Researcher: This site on a glycoside hydrolase from Mycobacterium gordonae mixes alanines and aromatic rings with charged side chains. How does a nanobody cover the greasy parts while satisfying the polar ones?

The target sequence is MQRDTILAARAVSAAFPEIRTIGGVRPDSLKWHPNGQAIDVMIPDPTSAHGKALGDAVMRFAMAHRQQFNINHVIWQQTIHNPDGSSSLMENRGSATQNHMDHVHIATNGGGFPHGGESYRL

The starting nanobody is QVQLVESGGGSVQAGGSLRLSCVASGDIEGVVYMGWFRQAPGKEREGVAALNTFIGSTYYADSVKGRFTVSLDNAKNTVYLQMNSLKPEDTALYYCAATKDPRARRLTASDYYYWGQGTQVTVSA

The predicted pose of the binder on its target:
Amino acid sequence: MQRDTILAARAVSAAFPEIRTIGGVRPDSLKWHPNGQAIDVMIPDPTSAHGKALGDAVMRFAMAHRQQFNINHVIWQQTIHNPDGSSSLMENRGSATQNHMDHVHIATNGGGFPHGGESYRL
Amino acid sequence: QVQLVESGGGSVQAGGSLRLSCVASGDIEGVVYMGWFRQAPGKEREGVAALNTFIGSTYYADSVKGRFTVSLDNAKNTVYLQMNSLKPEDTALYYCAATKDPRARRLTASDYYYWGQGTQVTVSA
């Protein structure tokens, strides 16, 4: 994963101990995951009231730190959130997973791949 | 900048209760942890209680567990410390603190970057 994406993943893991799985680099038709510019924060019991609140909190956390993480966008519950504070409902893609109902998608502008020995500051 | 203003300190007899308040203002977006620290004369500043502002999780020093409760009123941007069953060893200057660092150790003062001026709590035998 690229530098900004590593920072975001580590920060979410630290602030949200209930999060058990963060997906990173994977095949995708869009560049974000293949380029190491995105993570999927998997929400336990995402349809429960607690799961929805947790997903909302992860989304709000990412957006509150958008300068530190160099955020491009965040997607949660079929809604894309942009760094300027705007958001919009996305088109239905046919499934809960494709509509981001079971995970929070966090995309960064990247910051380059690490070479070892890099220091990450908040 | 984040500004923190504590209130609610005072003198009380052992076994008594006090409630401290800390009002946060300014650029408070991104504050991940808010907490209470204390410093007795001749001692180092120590963590008492903290909370994660995004999920509401709470953390306590062993010495105050079961006696102290930290809570947050989001509408007022105010963190409270309810202190029950107070002991003379709880006598200290109590500080409200905040950090935007999500990797902060929750009760470690050096990981907090914003501090109030402190409020005195005195517990007499």

Modeller: Every structure and outcome here is computed, with each replacement's effect inferred from prediction rather than measured. Numbering is sequential along each chain, without antibody conventions. Replacements are in the binder, and each mutant is compared with the parent sequence, the best design so far.

Researcher: Would Phe54 to Arg with Asp101 to Arg raise or lower binding?

Modeller: Lower it, the prediction says. Phe54, in CDR2, lies against the target's Phe16, Arg60, Phe61, Ala64 and His65. The binder now docks differently, with Arg54 beside the target's Trp32, His73, Ile80 and Asn82. In CDR3, position 101 loses the target's Leu122.

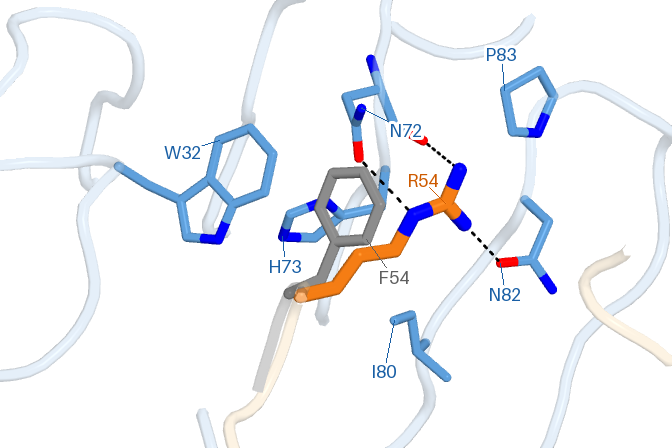
Phe54 to Arg near the target's Trp32, His73 and Asn82, with the old binder laid onto the new pose, the old side chain gray, the new orange and target residues blue. Dashes in these pictures mark polar contacts in a single prediction; the text follows the consensus of the predictions, so the two can differ.

Researcher: Should Phe54 to Leu with Asp101 to Leu bind worse than the parent?

Modeller: Yes, far worse in the model, and no reliable pose emerges. Leucine is greasy but may fit the target's aromatic patch less well than a ring, though either replacement could be responsible.

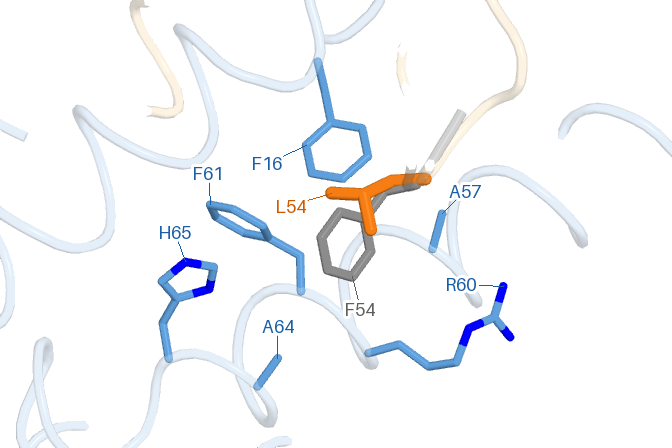
Phe54 to Leu, with the target's Phe16, Phe61 and His65.

Researcher: Explain what Gly30 to Ile with Ser57 to Thr does.

Modeller: Predicted binding barely changes, so the parent stays. Position 30, in CDR1, keeps its hydrogen bond to the target's His65, made through the backbone. Neither residue at binder position 57 touches the target steadily.

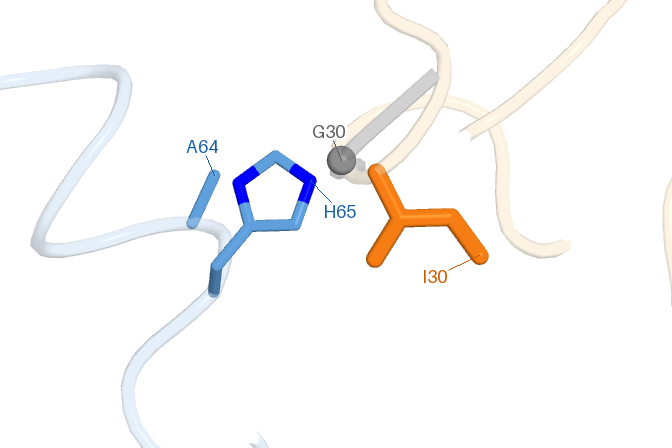
Gly30 to Ile, with the target's Ala64 and His65.

Researcher: Can I order Ile55 to Arg without losing binding?

Modeller: Yes, binding is predicted to improve, and this becomes the parent. Ile55 rests on the target's Phe16. Arginine keeps that contact and adds the target's Leu54, a salt bridge to Glu18 and a hydrogen bond to His50. Its long stem and charged tip seem suited to a greasy patch with an acidic rim.

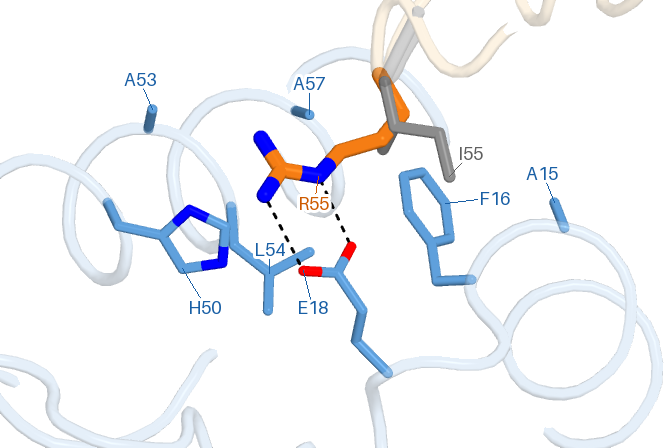
Ile55 to Arg, with the target's Phe16, Glu18, His50 and Leu54.

Researcher: Does Val32 to Pro with Arg55 to Gly hold on more tightly?

Modeller: Seemingly not; its modelled grip loosens. Binder position 32 trades the target's Phe61 for His65, and glycine gives up the Glu18 salt bridge. The pose shifts, also breaking the bridge from the binder's Glu29 to the target's Arg66.

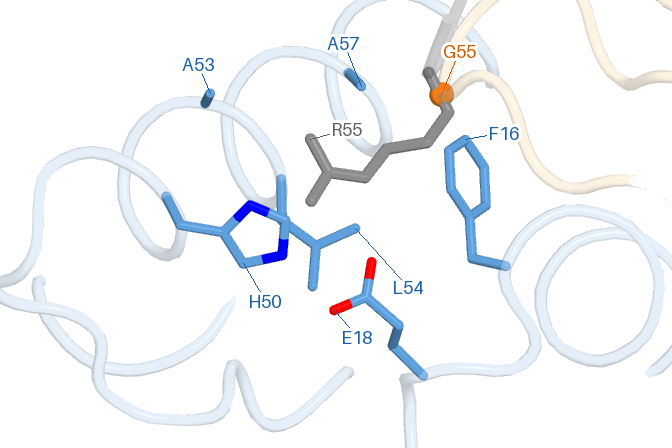
Arg55 to Gly, with the target's Phe16, Glu18 and His50.

Researcher: How does Val32 to Lys with Phe54 to Asp affect recognition?

Modeller: Predicted recognition suffers badly, leaving no dependable pose. Both parent residues touch the target's Phe61, where burying charges is probably costly.

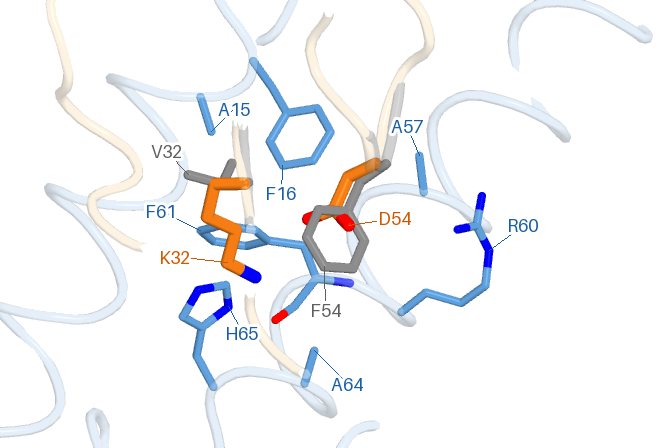
Phe54 to Asp and Val32 to Lys, overlaid on the parent's pose by the target's Phe16 and Phe61.

Researcher: Would Phe54 to Thr with Lys100 to Arg raise or lower binding?

Modeller: Lower it sharply, by prediction, with placement uncertain. Lys100 only grazes the target's His65 and Gln68, so I suspect the lost ring, though the pair cannot prove it.

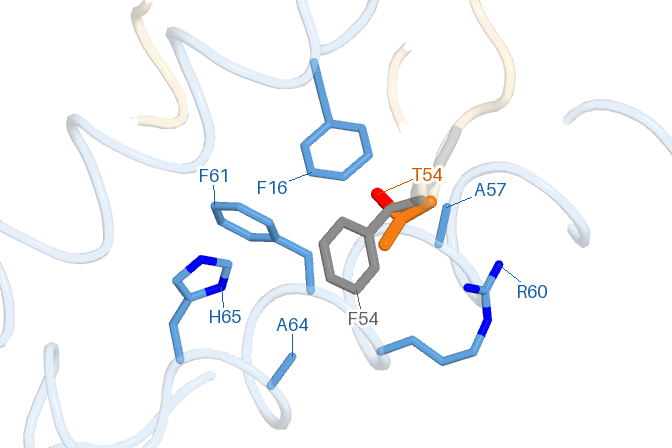
Phe54 to Thr, overlaid on the parent's pose by the target's Phe61 and His65.

Researcher: Should Phe54 to Met bind worse than the parent?

Modeller: Yes, far worse in the prediction, which finds no convincing pose. This replacement comes alone, so greasiness at position 54 appears insufficient. A flat, rigid ring probably suits the target's Phe61 and His65 better than a flexible chain.

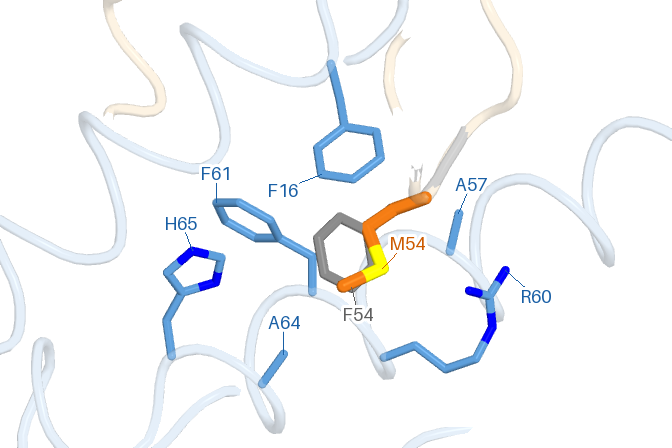
Phe54 to Met, overlaid on the parent's pose by the target's Arg60, Phe61 and His65.

Researcher: Explain what Glu29 to Phe with Tyr33 to Trp does.

Modeller: It severely impairs predicted binding, and the pose is unresolved. Phenylalanine cannot reproduce Glu29's salt bridge to the target's Arg66. Tryptophan adds bulk where Tyr33 only brushes the target's Ala14 and Ala15. Either might matter.

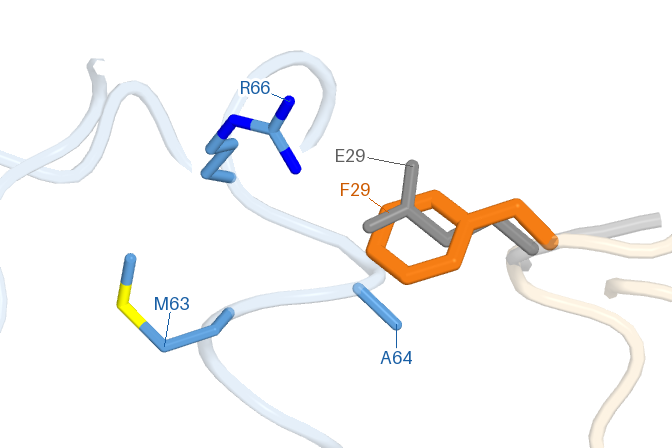
Glu29 to Phe, with the target's Ala64 and Arg66.

Researcher: Can I safely order Gly30 to Tyr with Arg106 to Leu?

Modeller: No, binding is expected to drop. Tyr30 meets the target's Ala64 and Gln68 but loses the hydrogen bond to His65. Leu106 forfeits arginine's bond to the target's Ala14 backbone. New contacts elsewhere apparently fail to compensate.

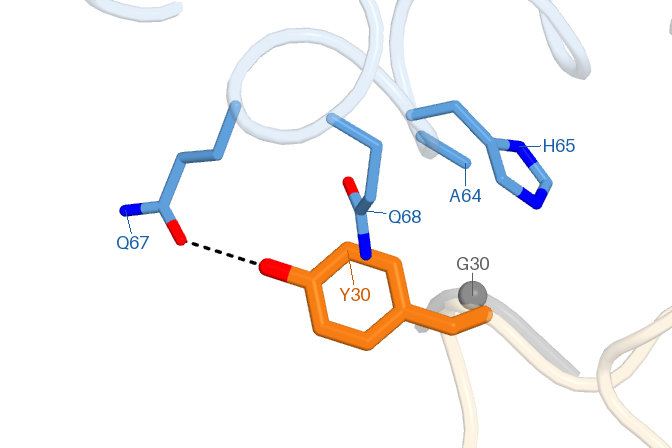
Gly30 to Tyr, with the target's Ala64, His65 and Gln68.

Researcher: Does Thr53 to Val with Pro102 to Trp hold on more tightly?

Modeller: Seemingly yes, in the model, and both carry forward. Pro102 touches the target's Ala11 and Phe61, while the broad indole also reaches Leu7, Arg10, Ala14 and Phe69, covering more nonpolar surface. Binder position 53 makes no lasting contact either way. That points toward tryptophan without isolating it.

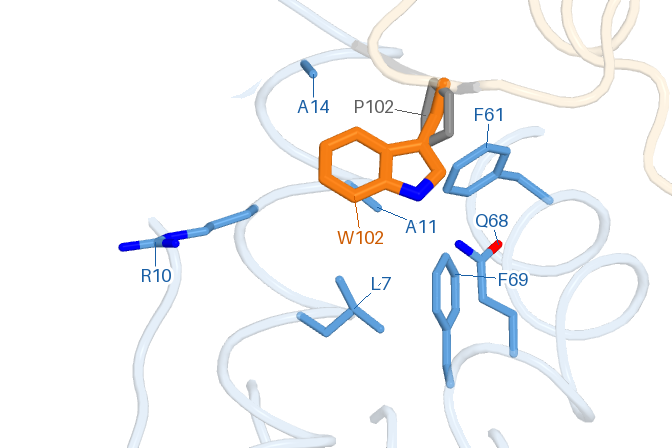
Pro102 to Trp, with the target's Leu7, Ala11, Phe61 and Phe69.

Researcher: How does Glu29 to Thr with Phe54 to Val affect recognition?

Modeller: Computed recognition falls steeply, without a trustworthy pose. The mutant removes both the charge facing the target's Arg66 and the ring against its Phe61.

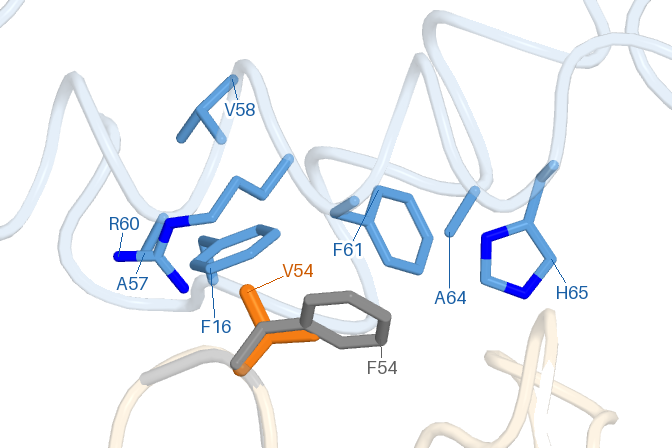
Phe54 to Val, overlaid on the parent's pose by the target's Phe61 and His65.

Researcher: Would Glu29 to Asp with Phe54 to Asn raise or lower binding?

Modeller: Lower it greatly, the model suggests, with no settled pose. Aspartate keeps the charge with shorter reach, but a small polar amide replaces the ring, so we cannot judge aspartate alone.

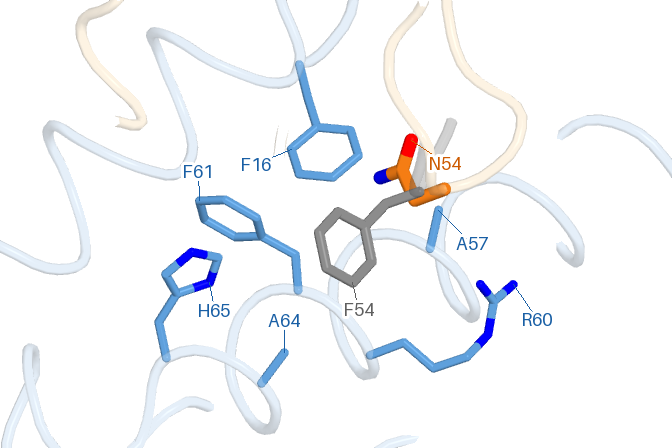
Phe54 to Asn, overlaid on the parent's pose by the target's Phe16 and Phe61.

Researcher: Should Glu29 to Trp with Asn52 to Trp bind worse than the parent?

Modeller: Yes, much worse by prediction, and docking is uncertain. Bulky rings replace the salt bridge to the target's Arg66 and Asn52's hydrogen bond to the target's Ala15 backbone. Crowding may compound those losses.

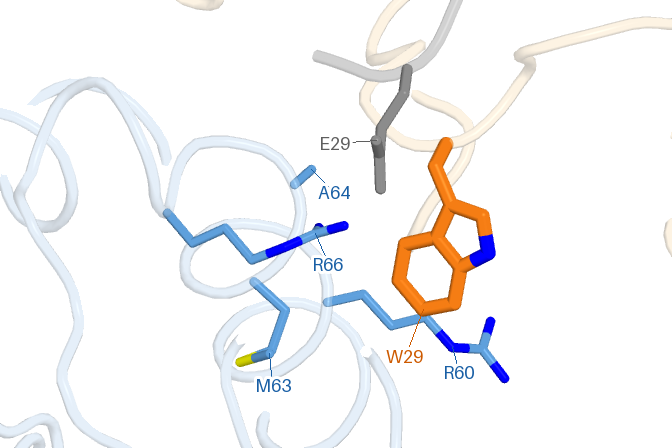
Glu29 to Trp, with the target's Ala64 and Arg66.

Researcher: Explain what Arg103 to Tyr does.

Modeller: It enhances predicted binding and joins the parent sequence. Arg103 touches the target's Leu122, whereas tyrosine lies against Ala14 and Arg121. A neutral ring plausibly suits that arginine better than another positive charge. The binder's Trp102 also gains the target's His65 while leaving Arg10 and Ala14.

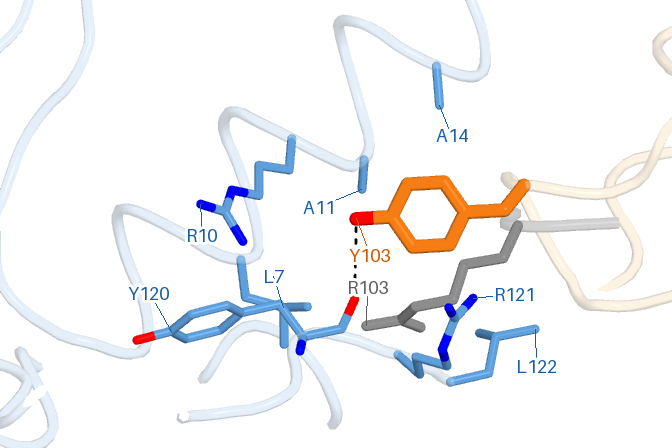
Arg103 to Tyr, with the target's Ala14, Arg121 and Leu122.

Researcher: Can I order Tyr33 to His with Arg55 to Lys without losing binding?

Modeller: No, predicted binding plummets and no pose is dependable. Lysine keeps the charge but may not match arginine's hold on the target's Phe16 and Glu18. Tyr33 hardly meets the target but might support the binder's loops. The contacts leave the size of this loss unexplained.

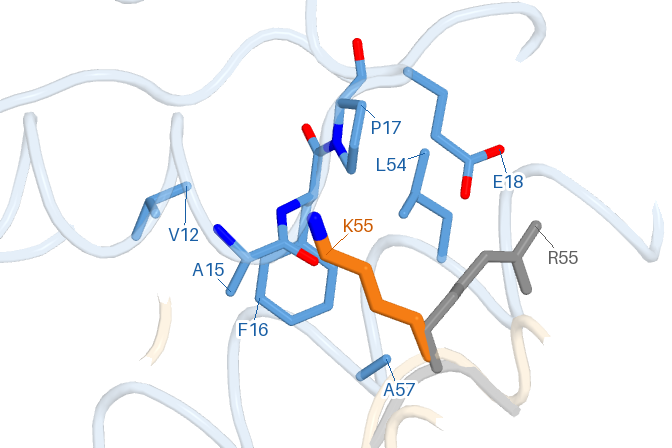
Arg55 to Lys, overlaid on the parent's pose by the target's Phe16 and Glu18.

Researcher: Does Lys100 to Ser hold on more tightly?

Modeller: Seemingly not; its modelled grip stays similar, and the parent stands. Lysine merely skims the target's Leu122 and serine makes no regular contact, so little seems at stake.

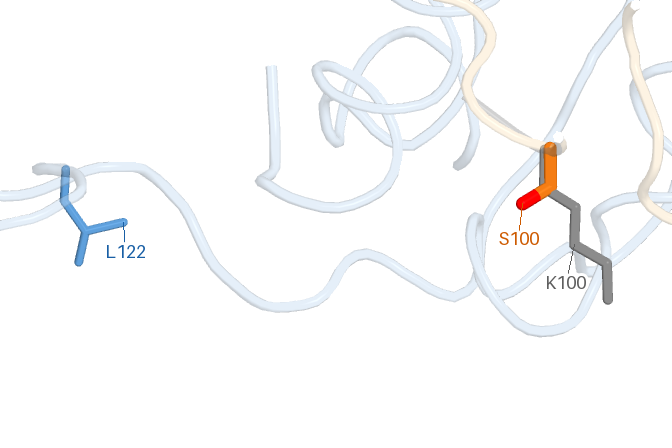
Lys100 to Ser, with the target's Leu122.

Researcher: How does Trp102 to Pro affect recognition?

Modeller: Predicted recognition suffers. Proline retains the target's Ala11, Phe61 and Leu122 but loses Leu7, His65 and Phe69. With Val53 still present, this reversal shows that tryptophan itself contributes in the model.

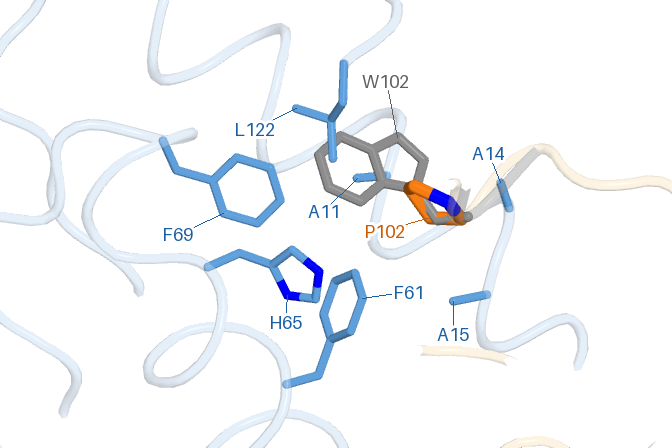
Trp102 to Pro, with the target's Ala11, Phe61, His65 and Phe69.

Researcher: Which design comes out best?

Modeller: The one combining Thr53 to Val, Ile55 to Arg, Pro102 to Trp and Arg103 to Tyr. It is predicted to bind far better than the start, with a confidently modelled interface.

Its sequence is QVQLVESGGGSVQAGGSLRLSCVASGDIEGVVYMGWFRQAPGKEREGVAALNVFRGSTYYADSVKGRFTVSLDNAKNTVYLQMNSLKPEDTALYYCAATKDWYARRLTASDYYYWGQGTQVTVSA

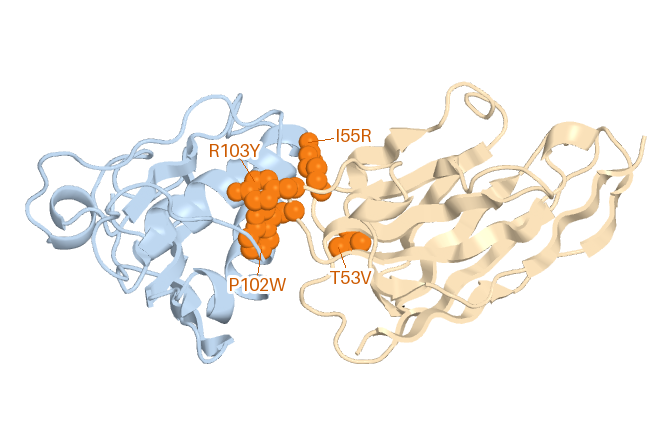
The final complex, with the target pale blue, the binder pale orange and side chains that differ from the start as orange spheres.

Researcher: What does this target want from a binder?

Modeller: The predictions favor two aromatic anchors, Phe54 and Trp102, both against the target's Phe61 and His65. At the edges they favor Arg55, pairing with the target's Glu18, and Tyr103, against its Ala14 and Arg121. Binder position 100 tolerates serine, and Val53 has no demonstrated benefit.

They also support keeping the binder's Glu29 for its salt bridge, Val32 for nonpolar contact, and Gly30, Asn52 and Arg106 for hydrogen bonds, although these, like Tyr33, change only in pairs. Above all, they argue against removing those polar partners or trading the ring at binder position 54 for an aliphatic, polar or charged side chain.